# Fitting a Minibinder to a FadR Family Regulator

The surface our binder covers is mostly helical, with hydrophobic side chains lying among charged and polar ones. It belongs to a FadR family transcriptional regulator from Alphaproteobacteria. The binder has 69 residues in three helices. Every structure, gain, loss and tie here is computed rather than measured.

Target: MKLSLDANEDIPVFRQVAQALRKKILTGELQPGQRMPAETALASENGIHRSSVREAIRSLEQQGLLYREEGKRKLFVSTPSTATLSRKLVTPMIMEGITFEEIWETIRALDPVVAEAAAHRRNTANLQALEENLERTRAALGDTDALVRLDIEFHELIALAANNRVIQALRLPISDLFYPSFQAVMISLNAGERLLTAHEKILQAIKWGEADEAREWMIRHLNDFHKGYELASLDIRQPAALQASEA

Starting binder: MTEEAKEALKEMRDIVKDVKLPEEDKQSLRELIKLFEDFFKENPDASEKIVELFLAIFAAAVFYLRQRQ

Modelled complex:
Amino acid sequence: MKLSLDANEDIPVFRQVAQALRKKILTGELQPGQRMPAETALASENGIHRSSVREAIRSLEQQGLLYREEGKRKLFVSTPSTATLSRKLVTPMIMEGITFEEIWETIRALDPVVAEAAAHRRNTANLQALEENLERTRAALGDTDALVRLDIEFHELIALAANNRVIQALRLPISDLFYPSFQAVMISLNAGERLLTAHEKILQAIKWGEADEAREWMIRHLNDFHKGYELASLDIRQPAALQASEA
Amino acid sequence: MTEEAKEALKEMRDIVKDVKLPEEDKQSLRELIKLFEDFFKENPDASEKIVELFLAIFAAAVFYLRQRQ
Repeated sequence: MKLSLDANEDIPVFRQVAQALRKKILTGELQPGQRMPAETALASENGIHRSSVREAIRSLEQQGLLYREEGKRKLFVSTPSTATLSRKLVTPMIMEGITFEEIWETIRALDPVVAEAAAHRRNTANLQALEENLERTRAALGDTDALVRLDIEFHELIALAANNRVIQALRLPISDLFYPSFQAVMISLNAGERLLTAHEKILQAIKWGEADEAREWMIRHLNDFHKGYELASLDIRQPAALQASEA
Repeated sequence: MTEEAKEALKEMRDIVKDVKLPEEDKQSLRELIKLFEDFFKENPDASEKIVELFLAIFAAAVFYLRQRQ
């Protein structure tokens, strides 16, 4: 297998090898279940050191793009599952101490696209579930713990209404990590009515299929959470897990 | 932004150029890449773990769009 490597790049050789293989996997040149050439063959055919090939393969295994059977040397292109990719990424992020600002920026980039997709793709059952969530939110305005759970559920229902397993998987690491961290904002600011109003606007846009409006109201909702975090005197640059324990 | 973040963004753009998808889907991938780029501009010290997360999110999106074909 010949790899497109650039000897004049300032990028380490092992990273160039990983990039070349990832491109072949993602473009479909290497297909799920396909057996990879031996490390020695890849190294000799491309005039590169075996250790660089090994490090690149190890990186792609950690990302879930390659796998080998236990106790075996044979290496295969993964048949990817979004759940498997999400699990392999979430644990290291917790150990690195990911901050509220990092999580919020990620949600800010992704959740408006999710709401936009939901407006295009929702069905009657999706709308019924969202409307029931809104009624429970209205009934729970004085119950901070219930409001946090209902907020998490609302965003999960929107992801389900996007009717797209990739969109749901893009959100799974975020849901697993840090929606409980918003509990501190709700406790400190008693923001239940603001939450309900934001959810009403988002649901109305989704119900009427107004995708741009659904995206815009989600952006406003997320910006409001960011402001609430600052108003509660929480440090957006500290690890999110430490802030959640202090509420 | 870190060199790792710059390398990842360049890689994602290169993959979008060569992947066999409708232009509408390529546009959606470019918007995702732009959101990642904006994140790295706002967070210049983002760790390599965040870069790897964004690469995995991008990979999942590409796989999903290819399966829709």

Each mutant is built from and compared with the reference, the best design so far.

## 1. N43Q and L55M

Q: Binder loop residue Asn43 grazes target Glu105, and binder Leu55, in helix 3, rests on target Arg22. Would you keep this mutant or drop it?

A: Either way; predicted binding hardly shifts, and the reference stays. Gln43 settles against Glu105 and Met55 still meets Arg22, suggesting that these similar side chains do similar jobs.

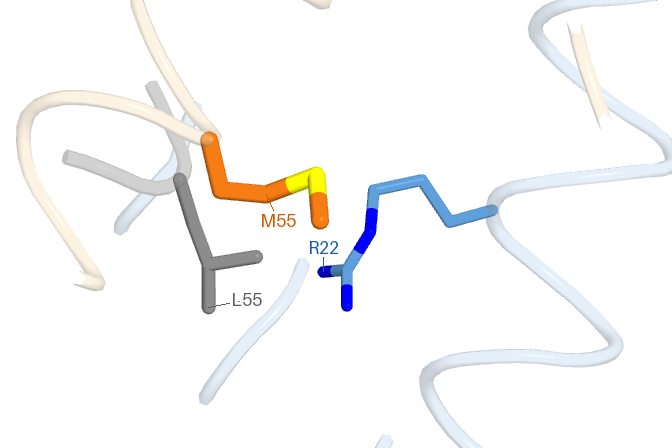
L55M beside target Arg22, with the old side chain gray, the new orange and the target blue. Dashes in these pictures mark polar contacts in a single prediction; the discussion ignores those that don't recur across predictions.

## 2. A60H and R68Q

Q: In binder helix 3, Ala60 brushes target Leu85, while Arg68 has no lasting partner. Which way does binding move?

A: Upward, by prediction, and both edits enter the reference. His60 lies against Leu85 and hydrogen-bonds to the backbone of target Gln63; Gln68 skims target Arg165. Histidine may fill space alanine leaves empty, though neither edit is tested alone.

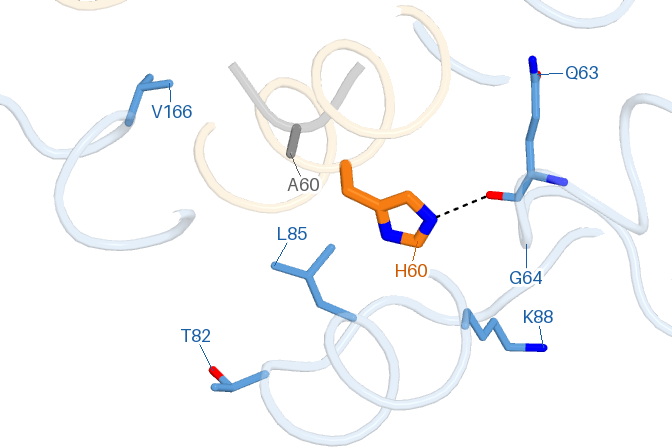
A60H near target Gln63, Thr82 and Leu85.

## 3. I15Y and F63I

Q: Binder Ile15, in helix 1, touches target Lys23 and Leu26. Binder Phe63, in helix 3, covers target Ile25, Leu26 and Leu65. Does this mutant gain or lose affinity?

A: It loses predicted affinity and is discarded. Tyr15 hydrogen-bonds to Leu26's backbone and Ile63 meets target Leu26 and Pro80, but binder Asp14 and Asp18 lose their salt bridges to Lys23. Those losses, or the missing phenylalanine ring, may be responsible.

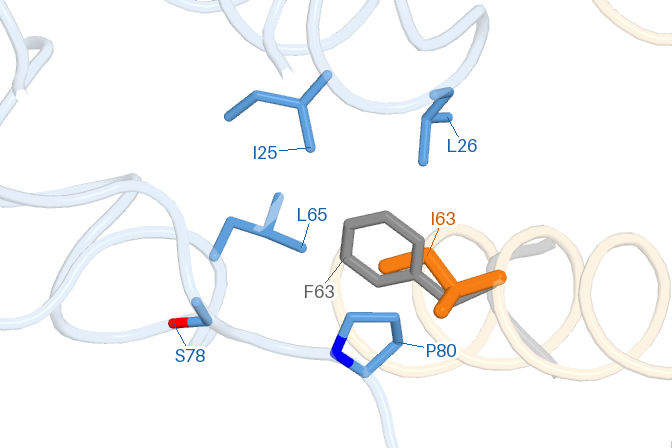
F63I among target Ile25, Leu26, Leu65 and Pro80.

## 4. E11I and R66N

Q: Binder Glu11, in helix 1, touches target Gln19 and forms a salt bridge with Arg22. Binder Arg66, in helix 3, hydrogen-bonds to the target backbone at Ile25 and Leu26. Should we expect binding to change?

A: Yes, much for the worse in the model; the reference stands. Ile11 retains only Gln19, and Asn66 scarcely reaches Leu26. Both edits remove polar links, so either could be costly.

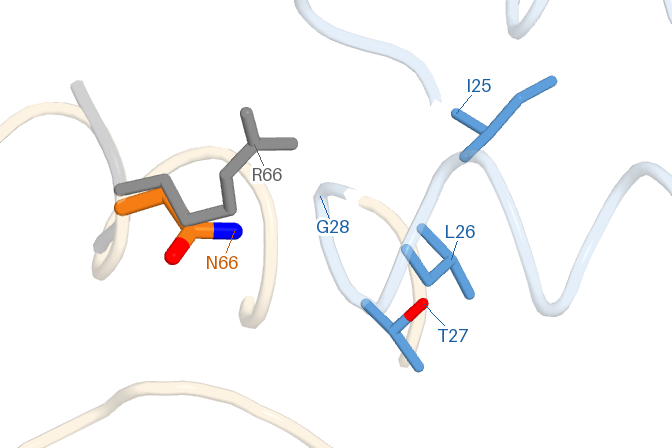
R66N beside target Ile25 and Leu26.

## 5. E11H

Q: Does replacing binder Glu11, the partner of target Gln19 and Arg22, with histidine tend to improve or spoil binding?

A: Neither, the prediction suggests, so the reference is unchanged. His11 touches both residues and hydrogen-bonds to Arg22, plausibly compensating for the salt bridge.

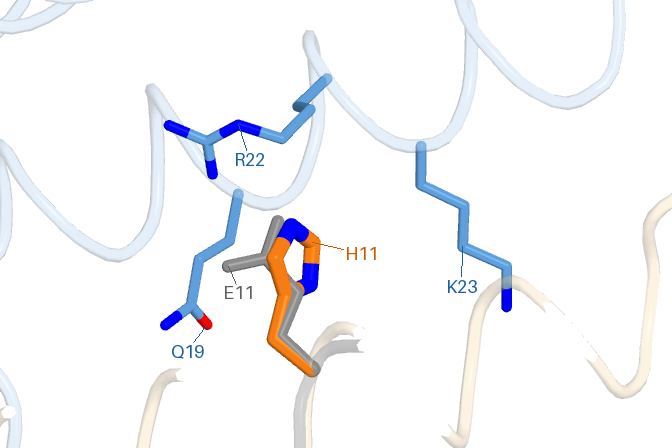
E11H with target Gln19, Arg22 and Lys23.

## 6. S28Q

Q: Binder Ser28, in helix 2, sits against target Val166. Does glutamine improve, impair or maintain binding?

A: It likely maintains it, as computed, and is not adopted here. The longer Gln28 also reaches target Asn164, but binder Leu32 leaves target Leu170, perhaps an even trade.

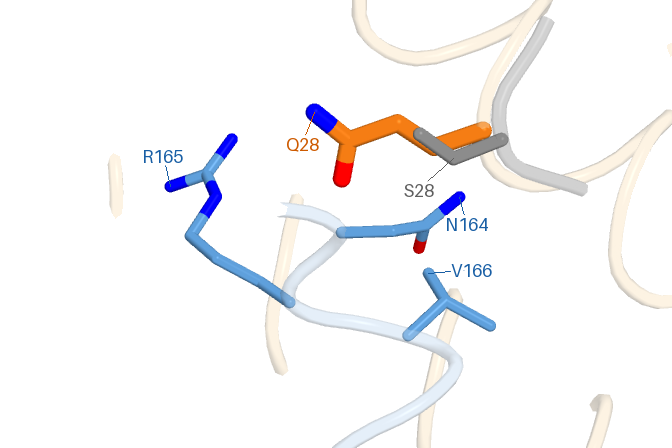
S28Q near target Asn164, Arg165 and Val166.

## 7. E11H and Y64D

Q: Binder Glu11 pairs with target Arg22, and binder Tyr64, in helix 3, leans on target Arg165 and Ala169. Keep this mutant or drop it?

A: Keep it as the reference; predicted binding improves. His11 again hydrogen-bonds to Arg22, while Asp64 holds no steady contact. Since E11H alone is neutral, Y64D or the combination seems responsible. The contacts do not explain why, though aspartate may suit the positive charge of Arg165.

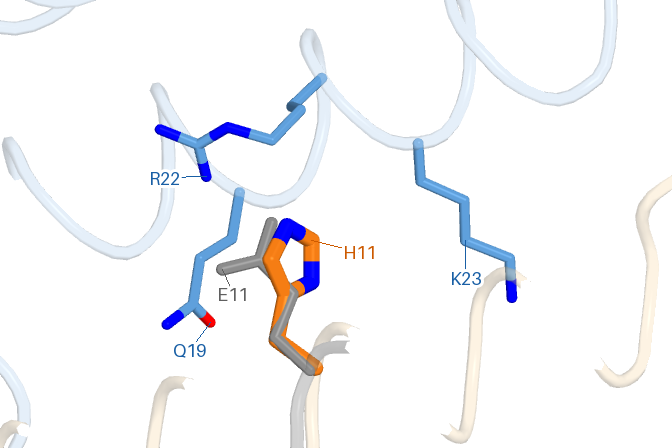
E11H beside target Gln19, Arg22 and Lys23.

## 8. V19Y and E52Y

Q: Binder loop residue Val19 grazes target Leu26 and Thr27. Binder Glu52, in helix 3, hydrogen-bonds to target Gln63. In which direction does binding go?

A: Steeply downward in the prediction, so neither edit stays. Tyr19 rests on Thr27, Tyr52 meets Gln63 without the hydrogen bond, and binder Asp14 loses its salt bridge to target Lys23. One or both rings may be too bulky.

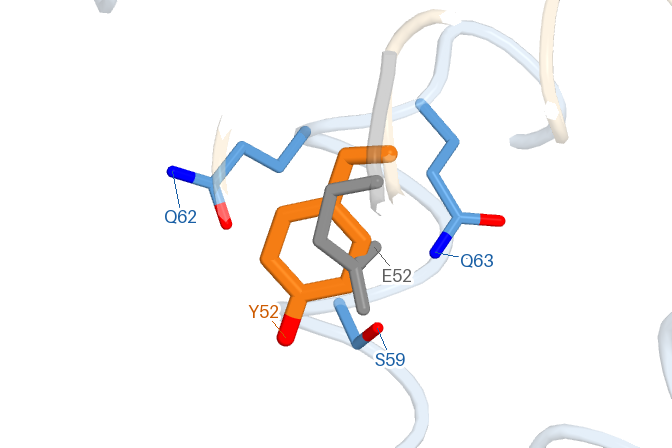
E52Y near target Ser59, Gln62 and Gln63.

## 9. S28Q and E52N

Q: Binder Ser28 touches target Val166, and binder Glu52 bonds to target Gln63. Is affinity gained or lost?

A: Predicted affinity is gained, making this the reference. Gln28 stays on Val166, while Asn52 only brushes target Gln63 and Leu89. S28Q is neutral on an earlier reference, which hints at E52N or the pairing, but the contacts offer no clear reason.

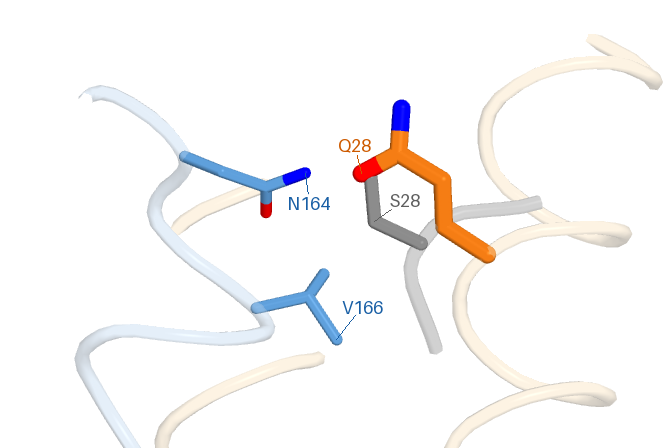
S28Q with target Asn164 and Val166.

## 10. N43Y

Q: Binder Asn43 makes only glancing contact with target Glu105. Should we expect tyrosine to leave binding intact or change it?

A: Change it for the better, by prediction, and Tyr43 joins the reference. It lies against Glu105, and binder Gln28 gains a hydrogen bond to target Asn164. Glutamine also reaches Glu105 in mutant 1 without a net benefit, so the broad ring may be what matters.

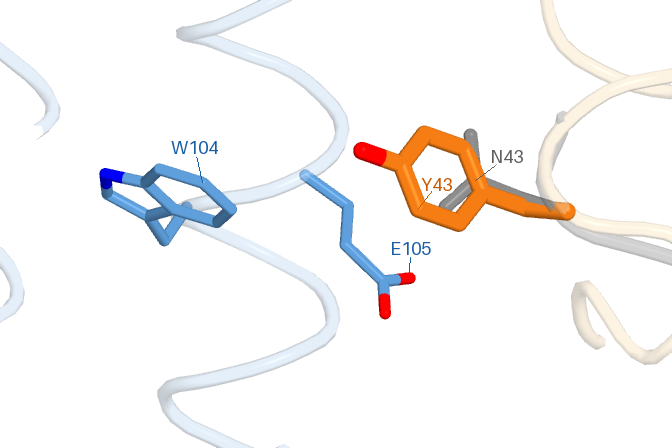
N43Y beside target Trp104 and Glu105.

## 11. I57F and F58W

Q: In binder helix 3, Ile57 nestles against target Ala169, Leu170 and Pro173, and Phe58 against target Leu26. Do these edits tend to improve or spoil binding?

A: They spoil modelled binding badly and are dropped. Phe57 trades Ala169 for target Leu89, and Trp58 remains on Leu26. Binder Leu35 also leaves Leu170, suggesting that extra bulk disturbs an already close fit.

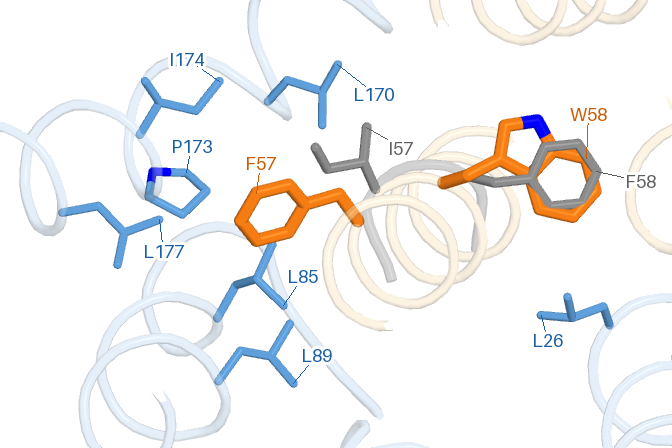
I57F and F58W among target Leu26, Leu89, Leu170 and Pro173.

## 12. L32V and K49M

Q: Binder Leu32, in helix 2, contacts target Val166 and Leu170. Binder Lys49, in helix 3, contacts target Met93 and Glu96. Is binding improved, impaired or maintained?

A: Greatly impaired, by the computed estimate; the reference holds. Val32 keeps only Val166, Met49 adds target Ile98, and binder Leu35 slips off Leu170. Uncovering Leu170 or removing a positive charge near Glu96 could explain it.

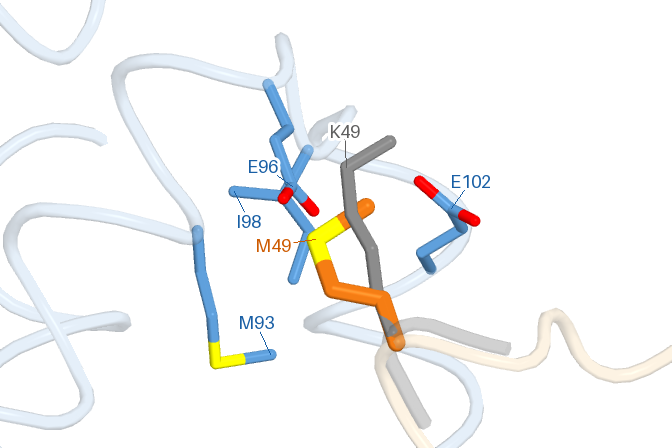
K49M near target Met93, Glu96 and Ile98.

## 13. E7V and I50V

Q: Binder Glu7, in helix 1, touches target Ile11 and forms a salt bridge with target Arg15. Binder Ile50, in helix 3, skims target Met93, Ile98, Glu102 and Thr106. Would you keep these edits?

A: Drop them; predicted binding suffers severely. Val7 retains Ile11 and Val50 meets Glu102, but Arg15 loses its bridges to binder positions 7 and 4. Lost charge pairing is a plausible cause, though I50V may contribute.

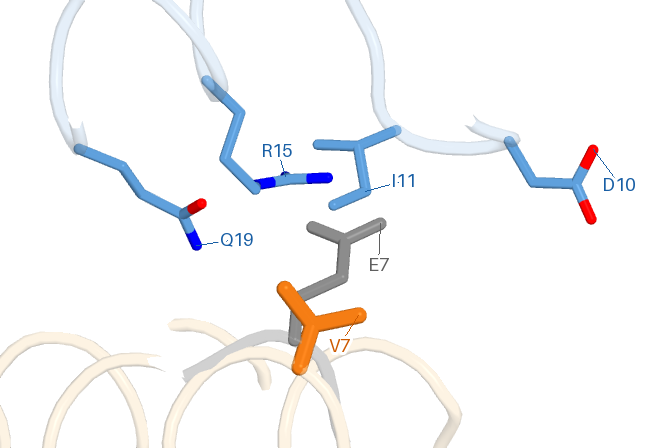
E7V beside target Ile11 and Arg15.

## 14. I15P

Q: Binder Ile15 now lies across target Arg22, Lys23 and Leu26. Which way does proline send binding?

A: Downward in the model, so isoleucine stays. Pro15 touches only Leu26. Proline has less reach and lacks the backbone hydrogen a helix uses, so it probably loosens helix 1 as well.

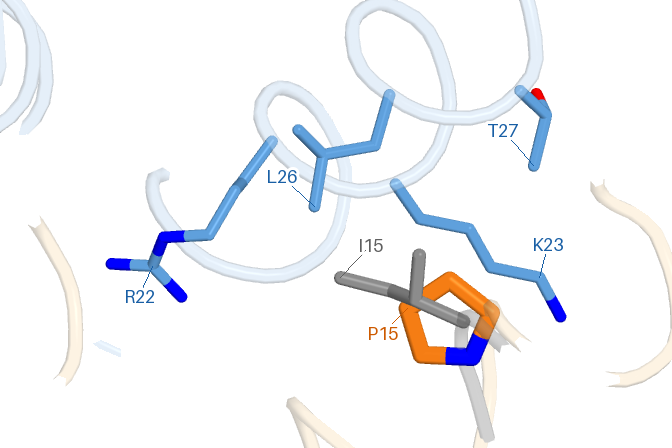
I15P with target Arg22, Lys23 and Leu26.

## 15. A56H and Q67N

Q: In binder helix 3, Ala56 abuts target Gln63 and Gln67 grazes target Thr79. Does the mutant gain or lose affinity?

A: It loses computed affinity and is set aside. His56 bonds to Gln63's backbone and touches target Leu89, while Asn67 has no steady partner. Binder His60 shifts from target Pro80 and Ser81 to Thr82, so the new contacts may come at a neighbor's expense.

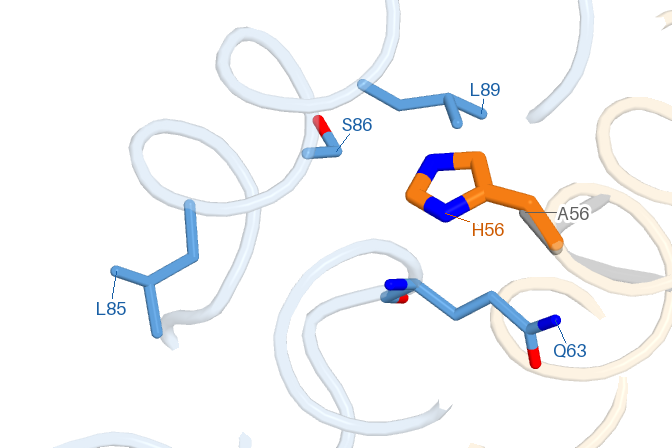
A56H near target Gln63, Leu85 and Leu89.

## 16. I50H and I57L

Q: Binder Ile50 sits loosely by target Glu102 and its neighbors; binder Ile57 meets target Ala169, Leu170 and Pro173. Should we expect binding to stay intact?

A: No, it is predicted to become far worse, and the reference remains. His50 hydrogen-bonds to target Glu105 and Glu102's backbone, while Leu57 loses Ala169. Both mutants altering position 57 lose that contact and fare poorly, suggesting that isoleucine's shape matters, though neither isolates it.

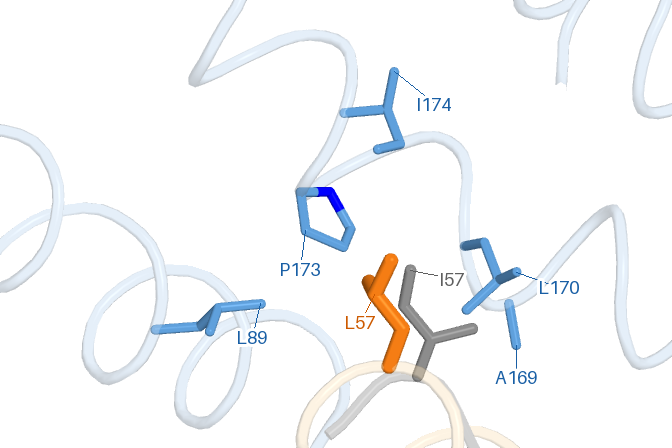
I57L among target Ala169, Leu170 and Pro173.

## 17. K49Y and H60N

Q: Binder Lys49 lies along target Met93 and Glu96, and binder His60 covers target Pro80, Ser81, Leu85 and Leu172. Do these edits improve or spoil binding?

A: They spoil predicted binding and are not kept. Tyr49 hydrogen-bonds to Glu96 but leaves Met93, and Asn60 merely brushes target Leu85 and Ala169. The lost packing probably outweighs the new bond.

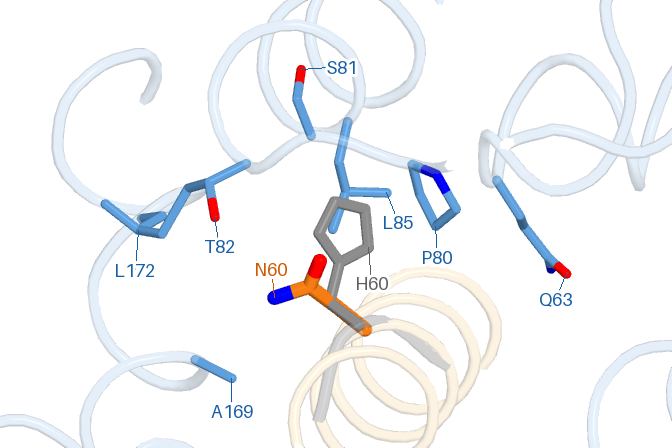
H60N near target Pro80, Ser81, Leu85 and Leu172.

## What this target wants

The best design is mutant 10, carrying E11H, S28Q, N43Y, E52N, A60H, Y64D and R68Q. It is predicted to bind far better than the start, with a confidently modelled interface.

Final binder: MTEEAKEALKHMRDIVKDVKLPEEDKQQLRELIKLFEDFFKEYPDASEKIVNLFLAIFAHAVFDLRQQQ

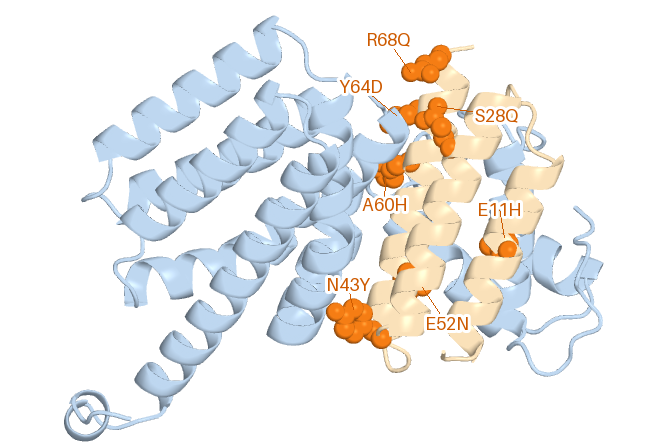
The final complex, with the target pale blue, the binder pale orange and side chains that differ from the start as orange spheres.

The predictions favor a closely fitted hydrophobic center: binder Ile15, Phe58 and Phe63 around target Leu26, and binder Leu32, Leu35 and Ile57 around target Leu170. They also favor acids on helix 1, with Glu4 and Glu7 facing target Arg15, and Asp14 and Asp18 facing target Lys23. Binder position 11 accepts glutamate or histidine opposite target Arg22, and the long Arg66 reaches the target backbone.

Elsewhere on the binder, tyrosine at 43 has the clearest support. Histidine at 60, asparagine at 52 and aspartate at 64 are favored only within paired edits. The predictions discourage proline in helix 1, reshaping the hydrophobic center and giving up the salt bridges to target Arg15 or Lys23, even when a new hydrogen bond comes in exchange.